Nanobody design against a copper(I)-binding protein

The target was the copper(I)-binding protein from unclassified Candidatus Kentron.

Target sequence: MRTIVISLLLVVWTATGCTMDRSEADITITDPWIREAPPGANALAGYMLLRNRSDTDINLVNAEGPDFDTIMFHETITRSGMATMVHLEQIRIPGQKQIAFQPGGMHLMLMQPKRNLTVGDESTIILTFAGGKEVIAEFKVRKSSSNHTTISGDSNTNSKHH

Starting nanobody, numbered sequentially rather than by an antibody scheme: QVQLAETGGGLVQPGGARTLSCAASESILSLDSIGWYRQAPGKPRELVAEISRDGKIKYGDSLKGRFTISRDNAANTVNLQMNNLAPEDTALYYCNAAVVSGSIIILYWGQGTQVTVSS

Backbone model:
Amino acid sequence: MRTIVISLLLVVWTATGCTMDRSEADITITDPWIREAPPGANALAGYMLLRNRSDTDINLVNAEGPDFDTIMFHETITRSGMATMVHLEQIRIPGQKQIAFQPGGMHLMLMQPKRNLTVGDESTIILTFAGGKEVIAEFKVRKSSSNHTTISGDSNTNSKHH
Amino acid sequence: QVQLAETGGGLVQPGGARTLSCAASESILSLDSIGWYRQAPGKPRELVAEISRDGKIKYGDSLKGRFTISRDNAANTVNLQMNNLAPEDTALYYCNAAVVSGSIIILYWGQGTQVTVSS
Repeated sequence: MRTIVISLLLVVWTATGCTMDRSEADITITDPWIREAPPGANALAGYMLLRNRSDTDINLVNAEGPDFDTIMFHETITRSGMATMVHLEQIRIPGQKQIAFQPGGMHLMLMQPKRNLTVGDESTIILTFAGGKEVIAEFKVRKSSSNHTTISGDSNTNSKHH
Repeated sequence: QVQLAETGGGLVQPGGARTLSCAASESILSLDSIGWYRQAPGKPRELVAEISRDGKIKYGDSLKGRFTISRDNAANTVNLQMNNLAPEDTALYYCNAAVVSGSIIILYWGQGTQVTVSS
């Protein structure tokens, strides 16, 4: 609840000048997105690549957003051919390492959406780390295709390009 | 990586004034914004004042012109002058900095300094 008020007040519009010296981020998020769900779904899944650029461990301890009642961390684990979801209280990211939230693995469980979220919509998510640091990111809603990581929808014809 | 340290809190009589100061571990000109938030017990954290890199200032809606934020680039501090303090201003006051990195905003918080306005 507390961080939701902060996100409304932190729509900071900074004009960037040429050649300004800027602080480097010690946490980065790549490709934050939400998998579209059928209308009326009780929960959606959120994904990202979270990188710790500092030399010390960080612990992700909470996630909130104005579009959801509750956000939890879950991991899909396969044991003896059965997939189960396990709740995670926190997620440790060691110094200079990254962790992926991706279909079939770790994800944000975005509970009780307060509005319909459709492809092209964005949703603000606030991530809180131990020690109080917060990261605010816009998660983009994408198709719920059978190709869980692909934007093109092709899973068998991938090319390993860089 | 940005560390913020608040000073200047304490006990104040109603109608009194107080200046809070925040020192940053990095140049305040390297931050996209720096400012003050407060949180009274049982209430959400709310904006008091912030100053963006370009010098634009924003105040919280409830402060009625009693508070003034200023930036001292040479001392690398941001200060909050609070005037005509009332019991409703009793709160933990936090220094806050924002860094925009691509499409995300990273918020750094100090530990907070308590301001108590006693009756």

All structures and binding outcomes were computed predictions, not laboratory measurements.

Trial 1. The starting nanobody, the first template, received three CDR3 replacements: isoleucine 104 to phenylalanine, isoleucine 105 to leucine and tyrosine 108 to phenylalanine. Ile104 had rested against target Thr28, Ile29, Val135 and Ala137, and Ile105 had shared a backbone hydrogen bond with target Ile136. Tyr108 had hydrogen-bonded to target Asp26 and leaned on Lys133. Predicted affinity fell sharply, and no reliable complex emerged. Losing the tyrosine hydroxyl was one possible cause.

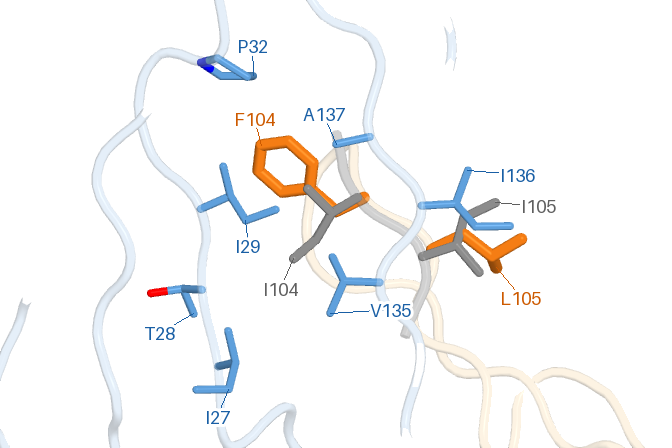
Isoleucine 104 to phenylalanine and isoleucine 105 to leucine near target Ile29 and Ile136, with old side chains gray, new ones orange and target residues blue. Only one of the repeated predictions is pictured each time, with dashes for its possible hydrogen bonds; a bond that most other predictions lack is treated as absent in the text.

Trial 2. Valine 100 went to arginine, serine 103 to aspartate and leucine 107 to lysine. Val100's backbone had hydrogen-bonded to target Arg22, Ser103 had grazed target Ile136 through Glu138, and Leu107 had paired backbones with target Glu134 while contacting Ile136. The variant was inferior by the score. The binder shifted and Arg100 found no steady partner, while Lys107 kept leucine's contacts. The lost bond, or aspartate's charge near target Glu138, may have hurt.

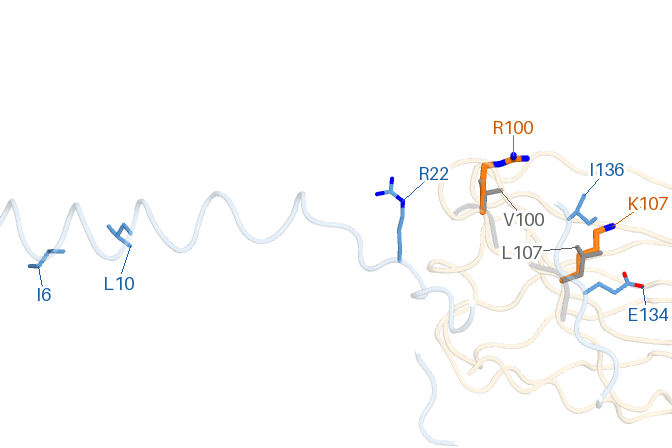
Leucine 107 to lysine and valine 100 to arginine, with target Arg22, Glu134 and Ile136.

Trial 3. The replacements were leucine 31 to valine, aspartate 54 to threonine and isoleucine 106 to valine. Leu31 and Asp54 had brushed target Ser23 and Ala15, respectively, while Ile106 had lain against target Ala25, Ile27, Lys133 and Val135. Predicted affinity hardly changed, and the template stayed. Val106 lost target Ile27, but a shift brought binder Val99 onto target Ala25 and binder Tyr108 against target Asp26, perhaps compensating.

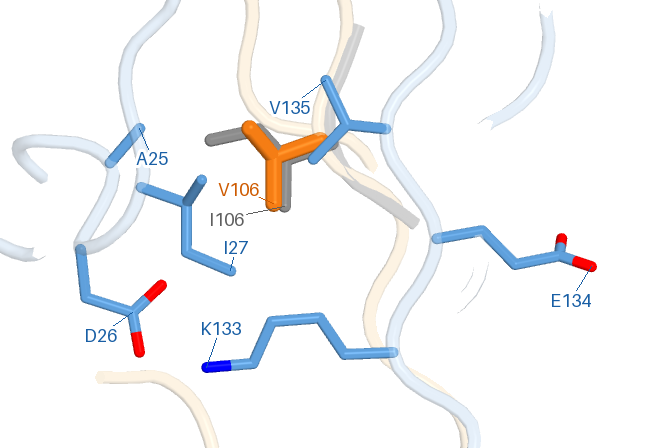
Isoleucine 106 to valine among target Ala25, Ile27, Lys133 and Val135.

Trial 4. Leucine 31 was changed to tyrosine, serine 101 to valine and leucine 107 to serine. Leu31 had skimmed target Ser23, Ser101 had skimmed target Ala25 and Thr28, and Leu107 had engaged target Glu134 and Ile136. This was expected to be a much weaker binder. It could not be placed with confidence, possibly because serine was too small to cover target Ile136.

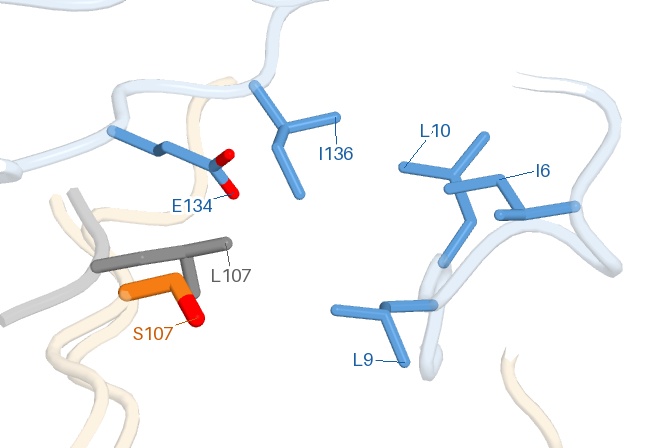
Leucine 107 to serine beside target Glu134 and Ile136.

Trial 5. The sole replacement was tyrosine 108 to lysine, at the contact with target Asp26 and Lys133. Predicted affinity decreased steeply, leaving no dependable pose. Although lysine could in principle pair with target Asp26, it lacked the ring and may have been repelled by target Lys133.

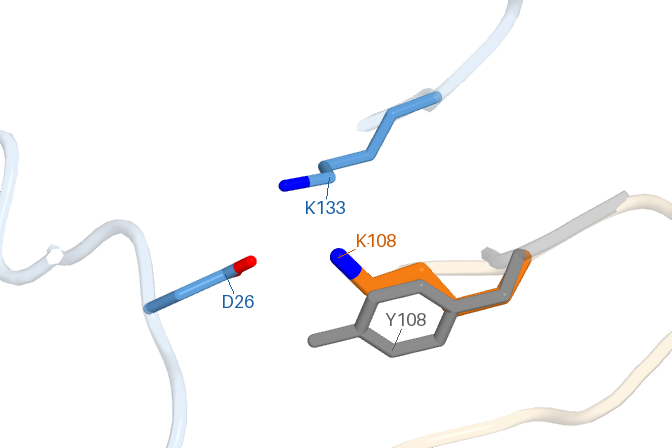
Tyrosine 108 to lysine, overlaid on the template's pose, with target Asp26 and Lys133.

Trial 6. Serine 103 went to arginine, isoleucine 104 to tyrosine and leucine 107 to lysine. All three had bordered the target strand from Glu134 to Glu138, with Ile104 also reaching target Thr28 and Ile29. Predicted affinity rose, and this became the template. In a shifted pose, Tyr104 added hydrogen bonds to the backbone of target Ile27 and Ile29, Arg103 grazed target Glu138, and Lys107 preserved the earlier contacts. Positive charge may have suited this glutamate-bearing strand.

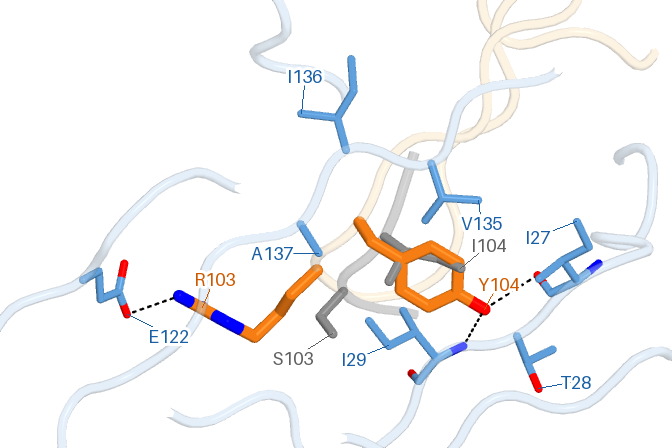
Isoleucine 104 to tyrosine and serine 103 to arginine, with target Ile27, Ile29 and Glu122.

Trial 7. The replacements were leucine 29 to isoleucine, aspartate 32 to tyrosine and arginine 53 to valine. Leu29 had touched target Met20, Asp32 had formed a salt bridge with target Arg22, and Arg53 had touched both. Together they were predicted to impair binding severely. No trustworthy pose remained, plausibly because the salt bridge was removed.

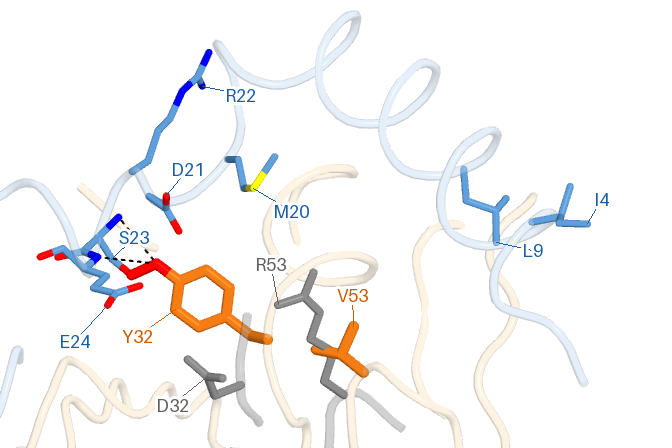
Arginine 53 to valine and aspartate 32 to tyrosine near target Met20 and Arg22.

Trial 8. Changing tyrosine 104 to isoleucine removed the side chain bonded to the backbone of target Ile27 and Ile29. Predicted affinity held about level, and the template kept tyrosine. Ile104 still contacted target Thr28, Val135 and Ala137. The hydrogen bonds thus seemed dispensable, pointing to Arg103, Lys107 or both for the gain in trial 6.

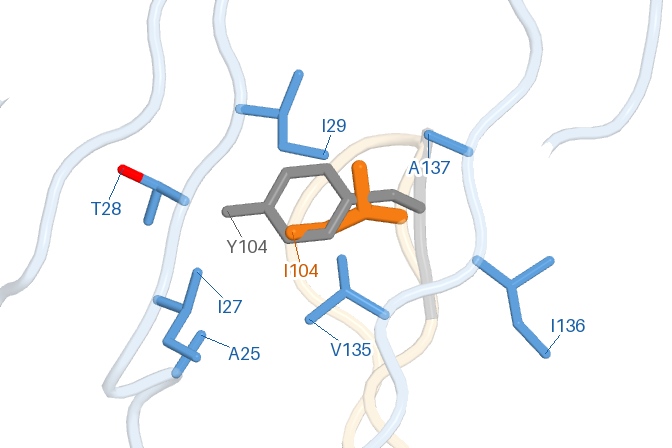
Tyrosine 104 to isoleucine, with target Ile27, Thr28, Ile29 and Val135.

Trial 9. Leucine 31 went to isoleucine, valine 99 to threonine and isoleucine 105 to leucine. Val99 and, faintly, Leu31 had touched target Ser23, while Ile105 had paired with the backbone of target Ile136. The variant was far inferior by the score and had no credible pose. Leu105, shared with trial 1, may have supported a strand less well than beta-branched isoleucine, but it was never tested alone.

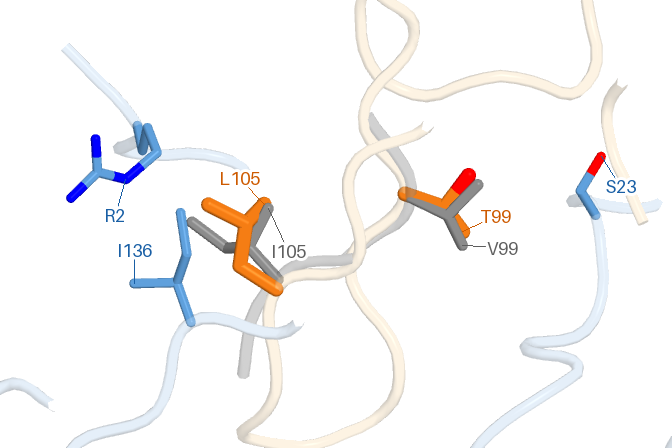
Isoleucine 105 to leucine and valine 99 to threonine, overlaid on the template's pose, with target Ser23 and Ile136.

Trial 10. Lysine 107 was changed to isoleucine where it had bonded to the backbone of target Glu134 and lain against Ile136. Predicted affinity fell. Both contacts survived, but the pose moved, and binder Arg53 and Tyr108 lost their packing against target Arg22 and Asp26, respectively. Lysine's charge or flexibility probably fitted better beside target Glu134.

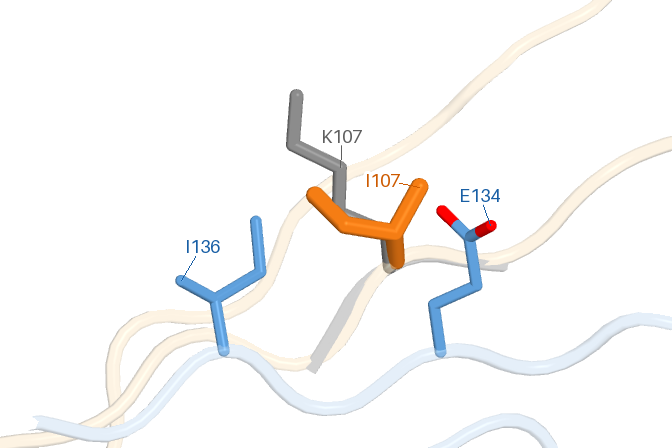
Lysine 107 to isoleucine beside target Glu134 and Ile136.

Trial 11. The replacements were isoleucine 28 to valine, tyrosine 104 to isoleucine and isoleucine 106 to valine. Ile28 had lacked a steady partner, while the other two had each spanned the target strands carrying Ile27 and Val135. Predicted affinity increased, and all three entered the template. Ile104 kept the packing without the hydrogen bonds, Val106 lost target Ile27, and Val28 stayed unengaged. Binder Val99 gained target Ala25, as in trial 3, so the smaller Val106 may have let the loop settle closer.

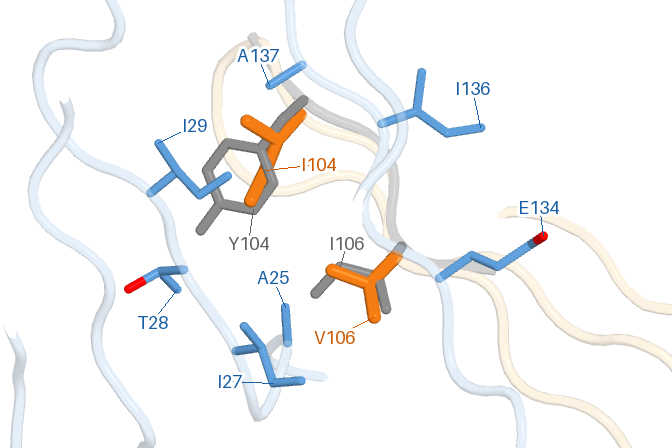
Tyrosine 104 to isoleucine and isoleucine 106 to valine, with target Ala25, Ile27 and Ile29.

Trial 12. Leucine 31 went to tryptophan, isoleucine 104 to leucine and isoleucine 105 to valine. In that order, they had brushed target Ser23, nestled among target Thr28, Ile29, Val135 and Ala137, and bonded to target Ile136. A much weaker binder was predicted. Val105 kept the backbone bond, but Trp31 made no lasting contact, Leu104 lost target Val135, and packing loosened elsewhere. Side-chain shape seemed to matter beyond hydrophobicity.

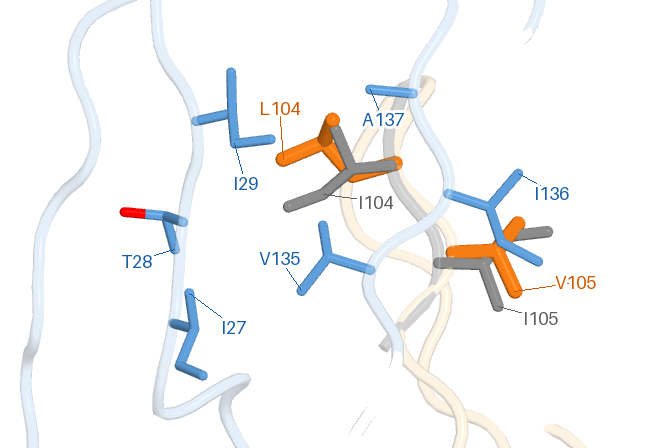
Isoleucine 104 to leucine and isoleucine 105 to valine near target Ile29, Val135 and Ile136.

Trial 13. Tyrosine 108, the partner of target Asp26 and Lys133, was changed to glycine. Predicted affinity fell heavily, with no convincing complex. Losing both ring and hydroxyl, along with added backbone flexibility, probably unsettled this end of CDR3.

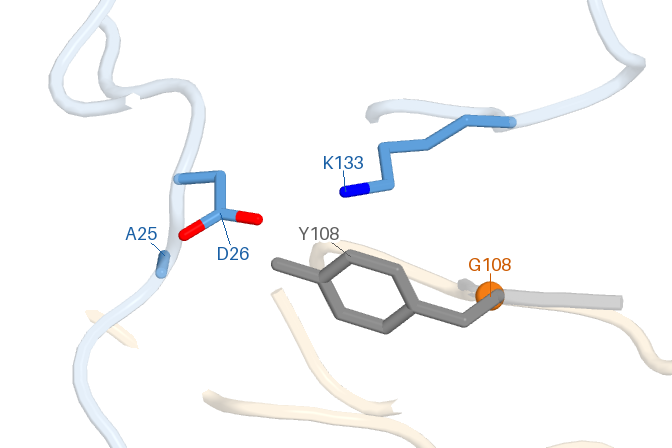
Tyrosine 108 to glycine, with target Ala25, Asp26 and Lys133.

Trial 14. The replacements were leucine 31 to phenylalanine, valine 99 to threonine and tyrosine 108 to serine. Leu31 had grazed target Ser23, Val99 had covered target Ser23 through Ala25, and Tyr108 had held target Asp26 and Lys133. The set was predicted to impair binding greatly. Phe31 settled against target Ser23, but binder Ser30 lost hydrogen bonds there, and Thr99 and Ser108 made only glancing contacts. Serine was probably too short to reach target Asp26.

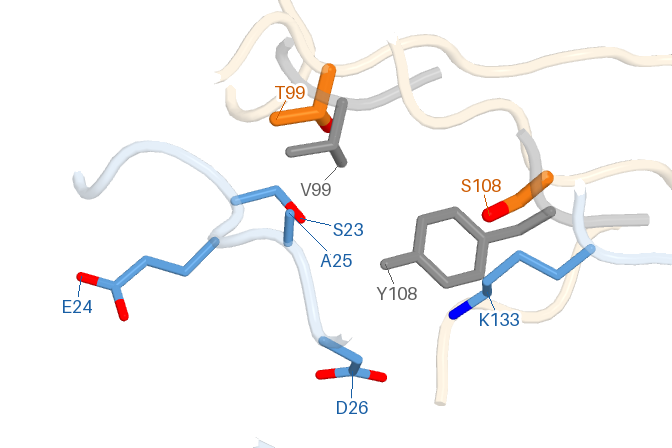
Valine 99 to threonine and tyrosine 108 to serine near target Ser23, Asp26 and Lys133.

Trial 15. Tyrosine 108 went to leucine, again at the contact with target Asp26 and Lys133. The result was far inferior by the score, and its placement was uncertain. Hydrophobic bulk alone apparently could not substitute for a ring carrying a hydroxyl.

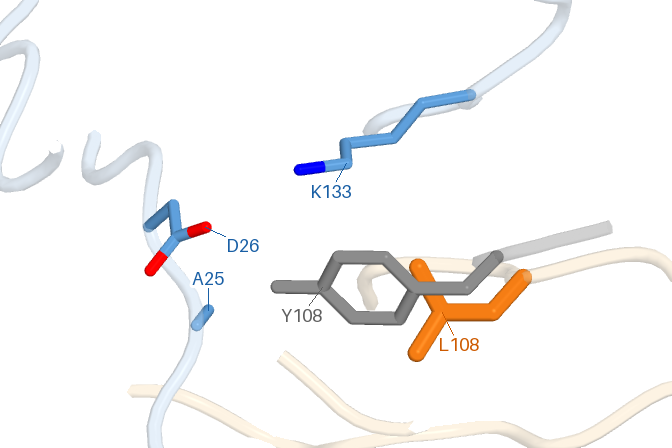
Tyrosine 108 to leucine, with target Ala25, Asp26 and Lys133.

Trial 16. Aspartate 32 was changed to tyrosine, arginine 103 to lysine and valine 106 to lysine. Asp32 and Arg103 had formed salt bridges with target Arg22 and Glu122, respectively, and Val106 had sat against target Ala25, Lys133 and Val135. Predicted affinity decreased sharply, and no reliable pose emerged. Removing Asp32, or placing a positive charge in the largely nonpolar patch beside target Lys133, could have been responsible.

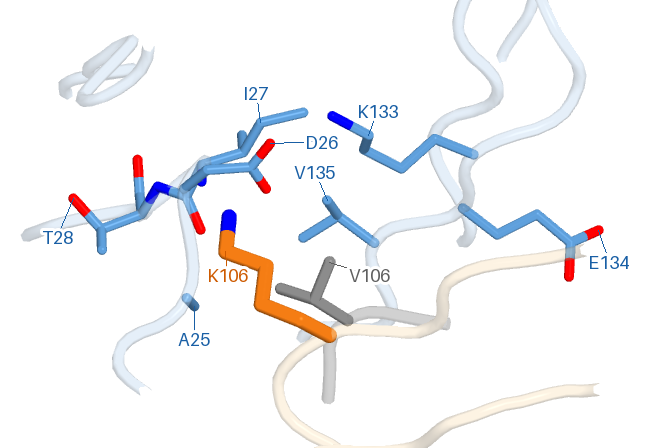
Valine 106 to lysine, overlaid on the template's pose, with target Ala25, Lys133 and Val135.

Trial 17. Valine 106 went to glutamine, lysine 107 to tyrosine and tyrosine 108 to lysine. This stretch had contacted target Ala25, Asp26 and Lys133 through Ile136. The variant was expected to be a weaker binder. It docked differently, with Gln106 on target Ile136, Tyr107 in the site formerly held by binder Ile104, and Lys108 in a salt bridge with target Glu138. The rearrangement may have partly offset the lost contacts.

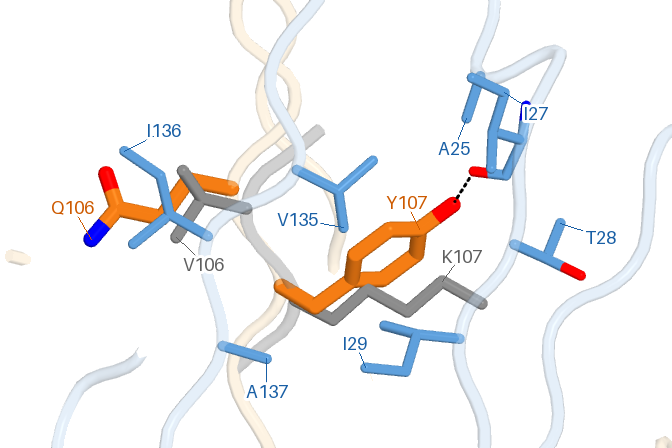
Lysine 107 to tyrosine and valine 106 to glutamine, with the template overlaid on the new pose, near target Ile27, Ile29 and Ile136.

Trial 18. Leucine 29, which had rested on target Met20, was changed to phenylalanine. Predicted affinity rose, and the replacement was kept. Phe29 had no steady target partner, and binder Ser30 lost its packing against target Ser23, so the contacts did not explain the gain.

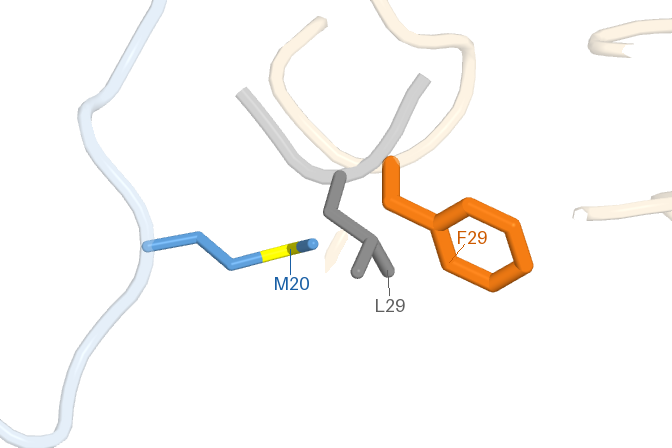
Leucine 29 to phenylalanine, with target Met20.

The best design came from trial 18 and differed from the start by Val28, Phe29, Arg103, Val106 and Lys107. It was far superior to the start by the score, with a moderately confident predicted interface.

Final sequence: QVQLAETGGGLVQPGGARTLSCAASESVFSLDSIGWYRQAPGKPRELVAEISRDGKIKYGDSLKGRFTISRDNAANTVNLQMNNLAPEDTALYYCNAAVVSGRIIVKYWGQGTQVTVSS

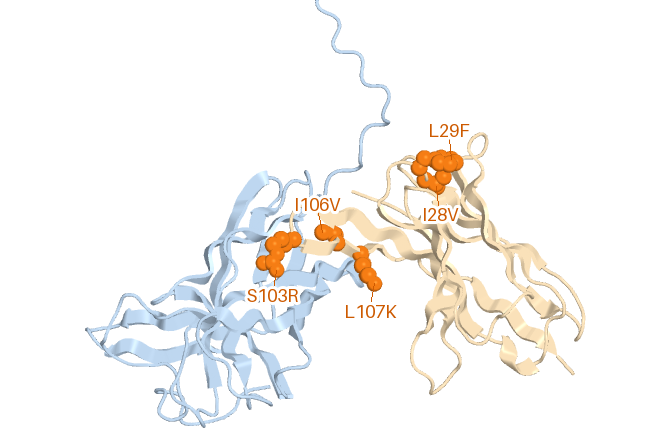
The final complex, with the target pale blue, the binder pale orange and side chains differing from the start as orange spheres.

The predictions favored a CDR3 running alongside a target strand, with binder positions 105 and 107 backbone-bonded to target Ile136 and Glu134. The preferred side chains were isoleucine or tyrosine at 104, isoleucine at 105, valine or isoleucine at 106, and positively charged Arg103 and Lys107 near target Glu122 and Glu134. The clearest preference was for Tyr108 against target Asp26 and Lys133. Binder Glu26, Ser30, Asp32 and Val99 held the target loop from Arg22 to Ala25 through hydrogen bonds, a salt bridge and nonpolar packing. The predictions disfavored replacing Tyr108 or putting isoleucine at 107. On the weaker evidence of combined replacements, they also disfavored losing Asp32, leucine at 104 or 105, serine at 107, and polar or charged side chains at 99 or 106.